# Side-chain swaps in a minibinder against a bacterial SRPBCC protein

A phenylalanine on one of the target's helices is the most distinctive residue of this site, a large aromatic ring in a neighbourhood that includes both greasy and charged side chains. The target is a bacterial SRPBCC family protein, possibly a single domain of it, and the binder is a helical miniprotein of 71 residues.

Target sequence: MSIHFEHSILVPQSPDDVFATLDDFSATPKWLERCTGIEKLEPGPNSEGQALRYSYLEHGRAGVMEGRISVREPGRRLSMIYVDKMMQVTVDFRMALHNDGTELTHAVTIEPKTFFARLFSPMLRRQLPKQTVGAMEKLRGYLASISMKA

Starting binder: HILTKAEADEAEDARLYLLAKALLPIVQRFVREARAVVEANGPENTEDVERLEYAEAEENGLLRIIEIYEN

Structure prediction before any mutation:
Amino acid sequence: MSIHFEHSILVPQSPDDVFATLDDFSATPKWLERCTGIEKLEPGPNSEGQALRYSYLEHGRAGVMEGRISVREPGRRLSMIYVDKMMQVTVDFRMALHNDGTELTHAVTIEPKTFFARLFSPMLRRQLPKQTVGAMEKLRGYLASISMKA
Amino acid sequence: HILTKAEADEAEDARLYLLAKALLPIVQRFVREARAVVEANGPENTEDVERLEYAEAEENGLLRIIEIYEN
């Protein structure tokens, strides 16, 4: 049984600029509150299948998920799958041209793998929209901040 | 006395939180016991290791539930 939520925002930056920001994993901790890092486990340009390590800190508790880029379509879509023993999390970003800017859609899918993750899924389902909307607002602010620099 | 959906959801989340808090020390004891078995028998016994890994995953699940609620 999976938990799914998606949310769309309009931003004035172009789809290529939004994609470039999302594709820069070194920048992710600057806008994604719980993320402390995303490490590429192999050198070279980003590509589908690129192995990743996602590091996070939640209320003083550090953790790691192993992941990979599952879809990479420059300027249109970027998706990653992250896995630990408790759950699989799919993050998906889709960009569509909207006037001179972008309609950015972020989808998150959680597949619980443990008994307690499934038992507590009603709580997870209610919290996912809040976290997803909050992350998108932080991203909006970050995009605005780097656009003003130019 | 009919609760709104928001009030019923908050009550359910509070009950789930208290349950997770109550279960955590029990699961942590099981993790310690499973780890002791792996230490005694060696990591080559895959059944023991799998039992430990499952217990650790359940502990991490409870910890994440607690963290989400306490946000």

All structures and binding effects here are computed predictions, so none should be taken as an experimental result. Each candidate makes one swap in the working design, meaning the best binder so far, and is compared with it. At the outset, the model cannot place the binder on the target with any confidence.

## 1. I68→F

On this prediction, I68→F in the binder's second helix would make binding about the same. Phenylalanine offers more hydrophobic surface than isoleucine, but neither version settles into a reliable position, so there are no contacts to compare. The starting design stays.

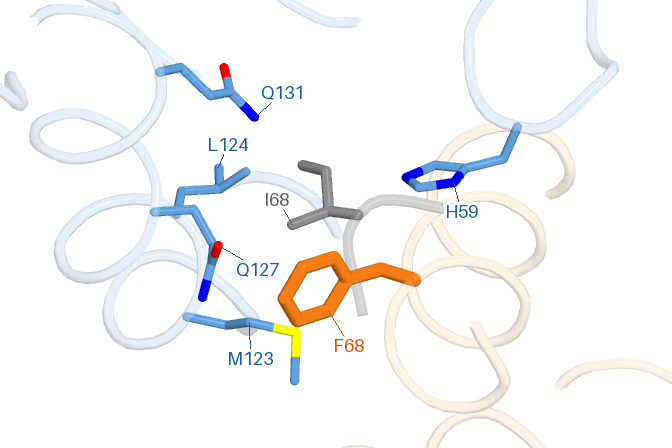
Binder swap I68→F, with the old side chain in gray, the new one in orange, and target H59, M123, L124, Q127 and Q131 in blue. These views use one predicted model apiece and draw its polar contacts as dashes; the text follows the consensus of the predictions, so the two can differ.

## 2. A57→D

Predicted binding, given A57→D, stays level. The swap turns a methyl group on helix 2 into an acidic side chain, and the binder's placement remains uncertain. It is not kept.

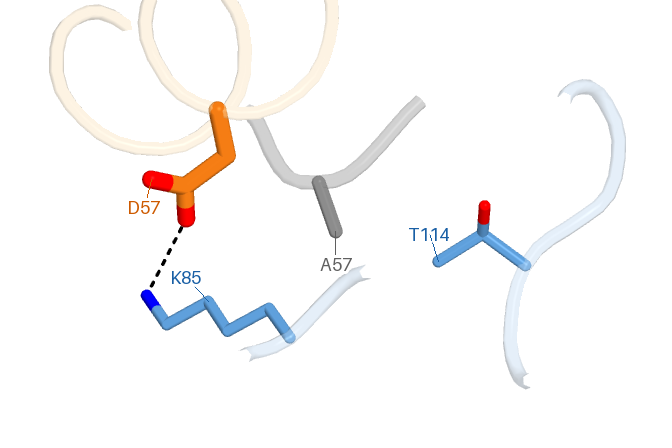
Binder swap A57→D, shown with target K85 and T114.

## 3. D9→A

The computed outcome for D9→A, against the working design, is a wash. Taking a negative charge off helix 1 produces no dependable docking, and D9 remains.

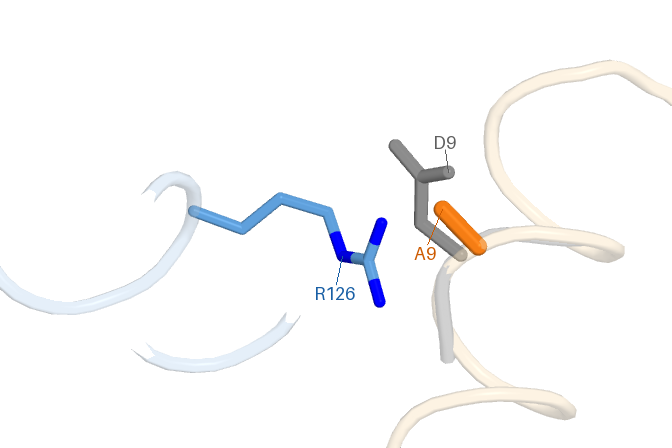
Binder swap D9→A, shown with target R126.

## 4. L63→A

The model expects L63→A to make little difference to binding. Trimming this helix 2 leucine removes hydrophobic bulk, but with no trustworthy complex before or after, its role cannot be read. L63 is retained.

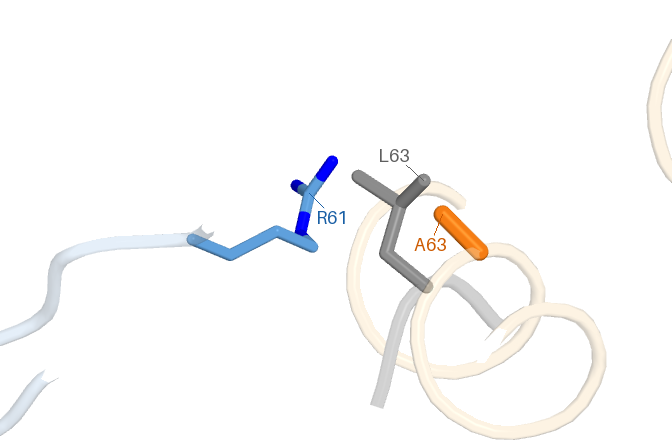
Binder swap L63→A, shown with target R61.

## 5. Y17→L

With Y17→L, modelled binding holds steady. Helix 1 trades an aromatic ring and its hydroxyl for a smaller aliphatic group, and the binder still has no clear seat on the target. The starting sequence remains the working design.

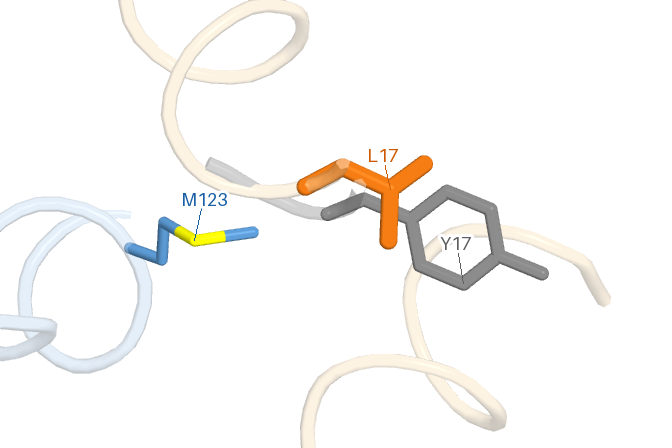
Binder swap Y17→L, shown with target M123.

## 6. E58→Q

On this prediction, the binder swap E58→Q would make binding stronger. The model now places the binder confidently, with Q58 on helix 2 resting against target M86 and F116.

Glutamine is almost the same shape as glutamate but carries no charge. A carboxylate is costly to pull out of water beside a methionine and a phenylalanine, so neutralizing it probably lets the helix approach this patch. Q58 is carried forward.

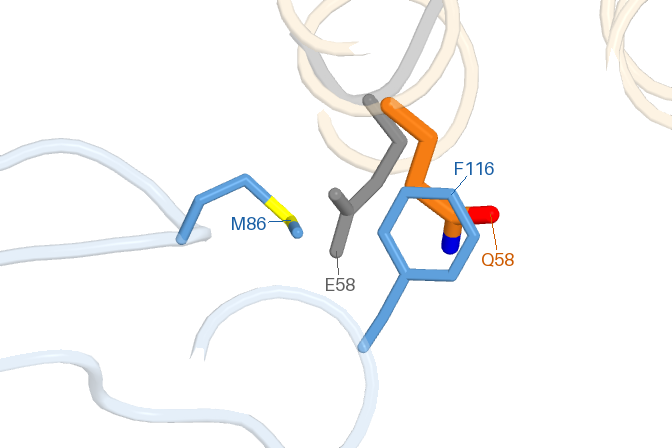
Binder swap E58→Q with target M86 and F116, the old binder superimposed on the new pose.

## 7. E67→D

Predicted binding, given E67→D, rises sharply. Near the end of helix 2, the old glutamate simply leans on target H59. Aspartate keeps that contact, hydrogen-bonds to the H59 backbone, touches target E58 and forms a salt bridge with target R34.

Elsewhere, binder R64 escapes a close approach to the similarly charged target R34, and gains a hydrogen bond to target Y56 and a salt bridge with target D84. Binder A57 picks up target K85, while binder Q58 loses target M86. The likely lesson is about reach: one methylene less seems to put the same charge where the target's loops can use it. D67 joins the working design.

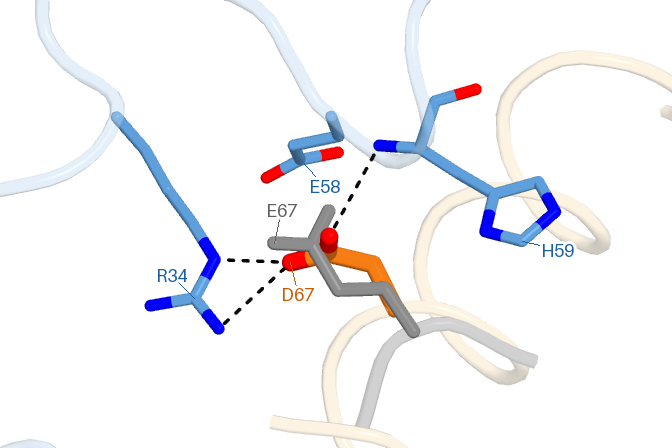
Binder swap E67→D with target R34, E58 and H59, the old binder superimposed on the new pose.

## 8. I68→F

The computed outcome for I68→F, now tried in a design with a defined interface, is a large loss. Isoleucine lies against target Q127, and the phenylalanine ring extends to target L124 and Q131 as well.

However, binder I65 loses its own contact with target L124, and binder D67 now presses on target R34 while sitting near the negative charge of target E58. The ring may be gaining surface at the cost of disturbing its neighbours. I68 stays.

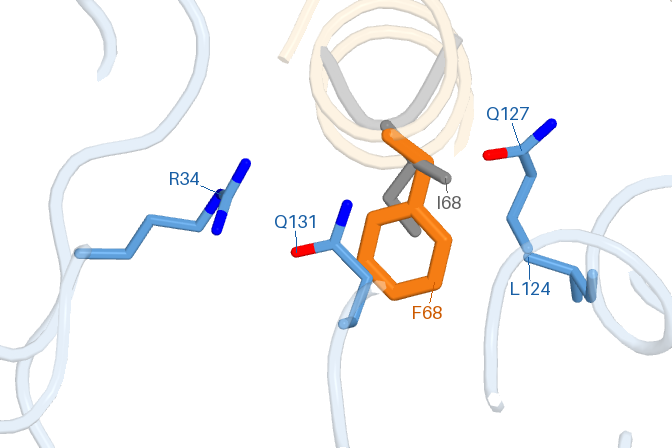
Binder swap I68→F, shown with target R34, L124, Q127 and Q131.

## 9. P43→E

By the model's estimate, P43→E would leave binding essentially unchanged. This position lies in a binder loop, where neither proline nor glutamate makes lasting contact with the target, which probably explains the indifference. The swap is not adopted.

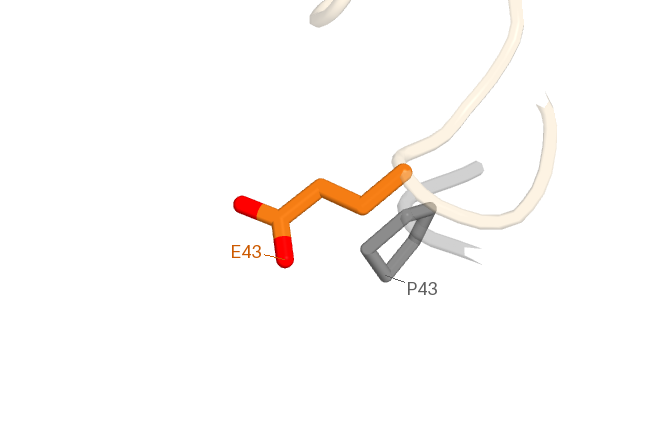
Binder swap P43→E, with no target residue near enough to be drawn.

## 10. A57→D

Modelled binding, given A57→D in the current working design, drops steeply. Alanine nestles against target K85 and M86, whereas aspartate keeps only K85 and forms no salt bridge with it. Further along the helix, binder I65 loses target L124 and binder D67 loses its hydrogen bond to the target H59 backbone.

A nearby lysine does not guarantee a home for an acid. This spot seems to need a small nonpolar group, a preference that candidate 2 presumably could not reveal without a settled interface. A57 is retained.

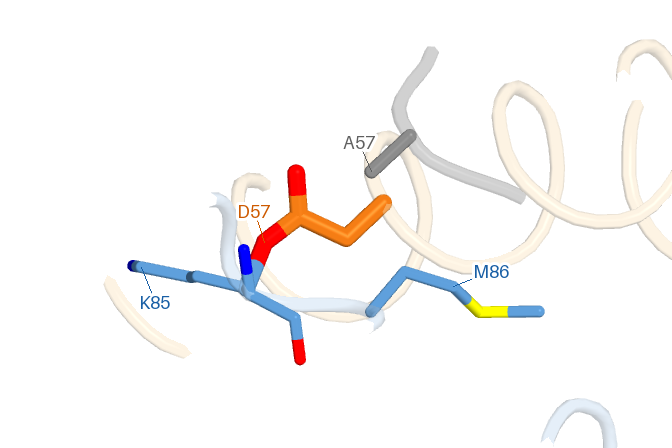
Binder swap A57→D, shown with target K85 and M86.

## 11. D67→S

Against the working design, the predicted result of D67→S is a heavy loss. Serine still touches and hydrogen-bonds to target H59, but it gives up the salt bridge with target R34 and the contact with target E58. Binder A57, L63 and I65 also come away from target M86, H59 and L124 respectively, although binder L16 gains target M123.

Glutamate has the charge and serine is short, yet both fare much worse than aspartate. That suggests the position needs the two properties together, and D67 stays.

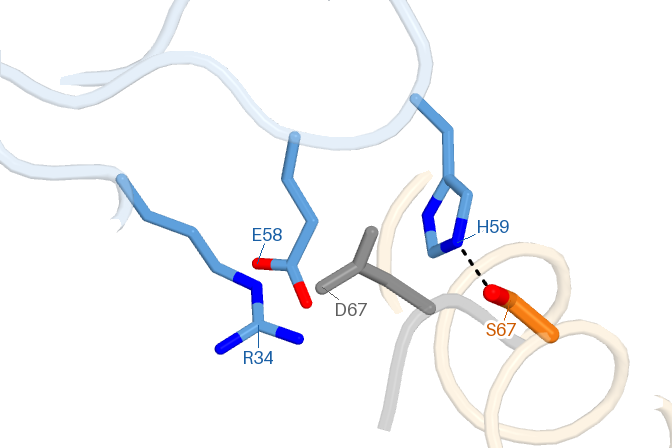
Binder swap D67→S, shown with target R34, E58 and H59.

## 12. E59→L

On this prediction, E59→L would make binding much weaker. Binder E59, on helix 2, forms a salt bridge with target R61. With leucine there, the model can no longer dock the binder reliably at all.

Leucine cannot complement an arginine's charge, so the ion pair may be an important anchor, though there is no dependable new structure to check this against. E59 is kept.

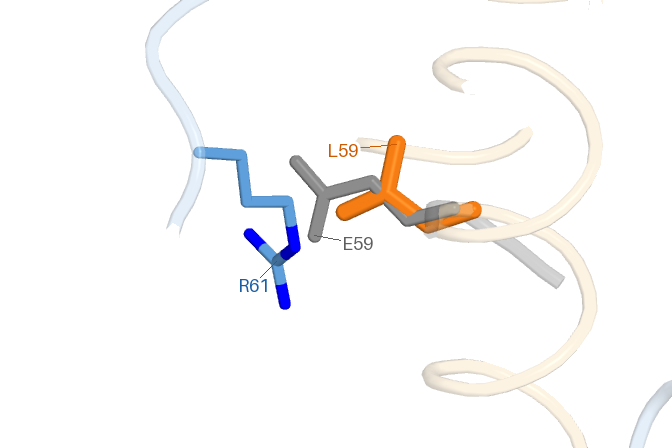
Binder swap E59→L, shown with target R61.

## 13. G61→Q

Predicted binding rises with G61→Q. Glycine at this helix 2 position only grazes target M86, while glutamine sits against both M86 and M87. Binder Y54 and Q58 also gain contact with target M86, and binder L16 meets target P122.

The new side chain probably fills space that glycine leaves empty. Glycine is also a poor helix former, so a steadier helix may contribute. Q61 enters the working design.

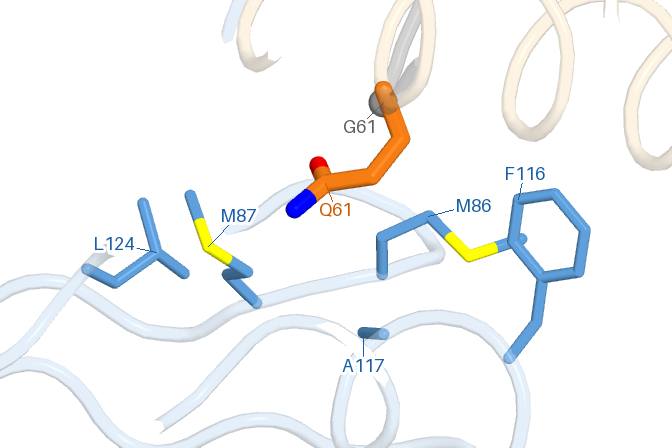
Binder swap G61→Q, shown with target M86, M87, F116, A117 and L124.

## 14. Y69→R

The modelled outcome for Y69→R, relative to the working design, is a loss. Both side chains touch target M123 from the end of helix 2, and binder Q61 shifts from target M86 to F116.

Those contacts do not clearly explain the result. One possibility is that an aromatic ring suits methionine better than a charged side chain does. Y69 remains.

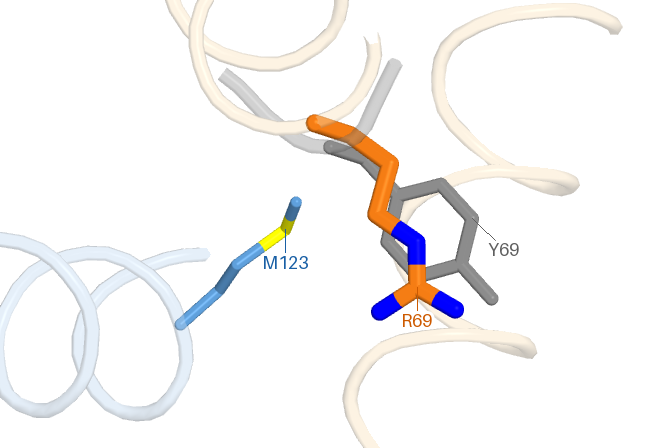
Binder swap Y69→R, shown with target M123.

## 15. I68→F

With binder Q61 in place, the model expects I68→F to make binding weaker. As in candidate 8, the ring adds target L124 and Q131 to the existing Q127 contact, and binder D67 ends up near the like charge of target E58.

Binder L23 gains target F116, but binder R35 approaches the positive target R61, and binder L16, Q61 and R64 lose target P122, M86 and M87 respectively. In both docked designs, then, the bulkier residue appears to unsettle the wider interface. I68 stays.

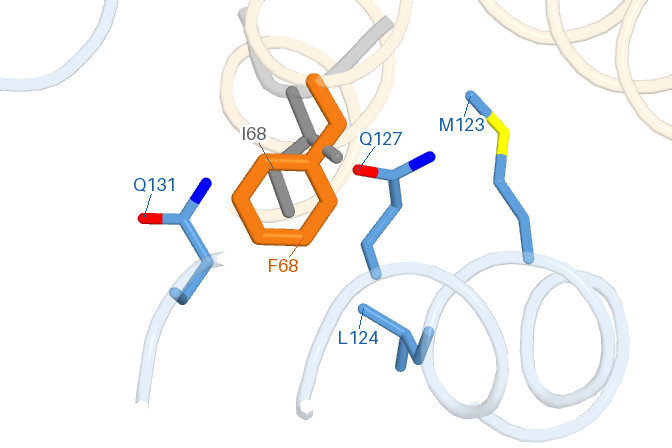
Binder swap I68→F, shown with target M123, L124, Q127 and Q131.

## 16. E70→I

Computed binding, given E70→I, stays about level. Either residue at this tip of helix 2 merely brushes target H59, and a new contact between binder Q61 and target F116 brings no evident benefit. The position is probably too peripheral for extra hydrophobicity to pay off, and E70 is retained.

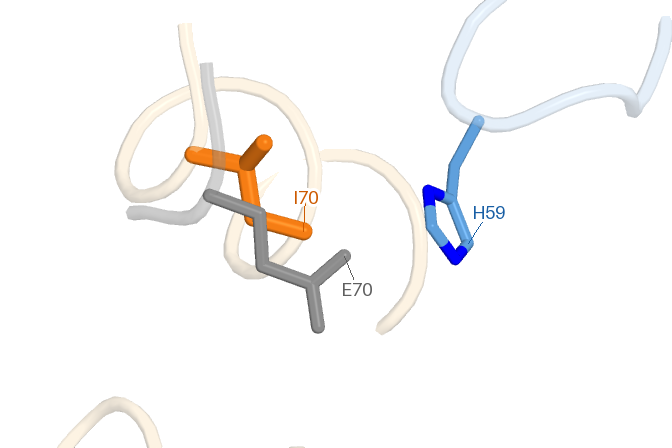
Binder swap E70→I, shown with target H59.

## 17. Q61→M

The predicted outcome for Q61→M, against the working design, is a gain. Methionine keeps glutamine's contacts with target M86 and M87 and also reaches target F116, A117 and F120. Binder L23, E50 and Y54 pick up target F116, K85 and T114 respectively.

The gain comes even though binder R64 loses its hydrogen bond to target Y56, a salt bridge with target E58 and contact with target M87. The progression from glycine through glutamine to methionine suggests a hydrophobic pocket, where filling the space helps and filling it with a flexible nonpolar chain helps more. M61 is carried forward.

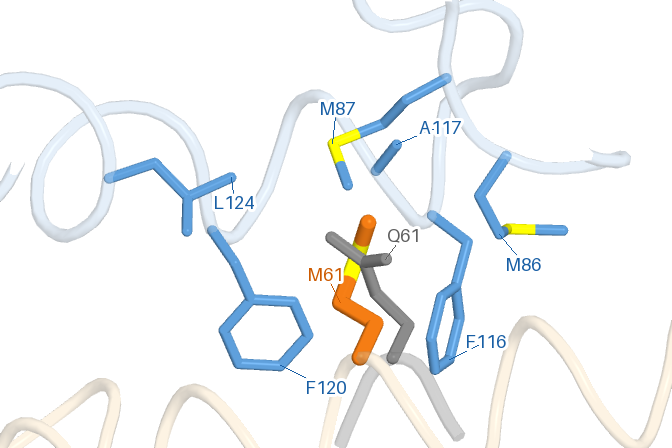
Binder swap Q61→M, shown with target M86, M87, F116, A117, F120 and L124.

## 18. D9→E

On this prediction, D9→E would make no appreciable difference to binding. Aspartate on helix 1 lies against target R126 and forms a salt bridge with it, while glutamate keeps the contact without the bridge. Binder E12 and D13 also pair with that arginine in the working design, which may cushion the change. D9 stays.

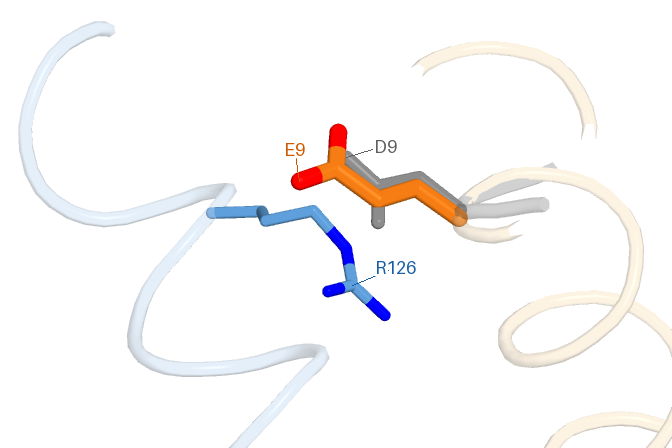
Binder swap D9→E, shown with target R126.

## The resulting design

The best design overall is candidate 17, which carries E58→Q, E67→D and G61→M, the last reached by way of glutamine. It is predicted to bind far better than the start, and its modelled interface is confident.

Final binder: HILTKAEADEAEDARLYLLAKALLPIVQRFVREARAVVEANGPENTEDVERLEYAEAQENMLLRIIDIYEN

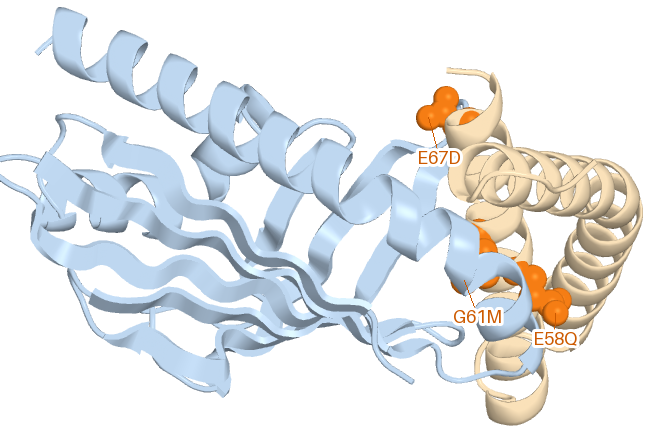
The whole final complex, with the target in pale blue, the binder in pale orange, and side chains that differ from the start as orange spheres.

## What this target wants from a binder

The predictions favor a nonpolar helical face laid across target M86, M87, F116, F120 and M123. On the binder, position 61 does best with a long, flexible hydrophobic residue, supported by L62 and I65 and by L16, L19, A20 and L23 from helix 1. Those supporting roles are read from the modelled structure alone. Around this core, the favored binder residues are a small alanine at 57, a neutral glutamine at 58, isoleucine at 68 and tyrosine at 69.

At the edges, the predictions favor well-placed acids. Binder E59 pairs with target R61, and binder D9, E12 and D13 gather around target R126. Aspartate is the best of the residues tried at binder position 67, beside target H59. Its salt bridge with target R34 is absent from the final model, where it lies near the like charge of target E58, so that bridge may not be the whole reason.

The changes to avoid in the binder, on these predictions, are charge at 57, 58 or 69 beside the hydrophobic patch, a bulky ring at 68, an unfilled pocket at 61, a longer or uncharged side chain at 67, and loss of the acid at 59.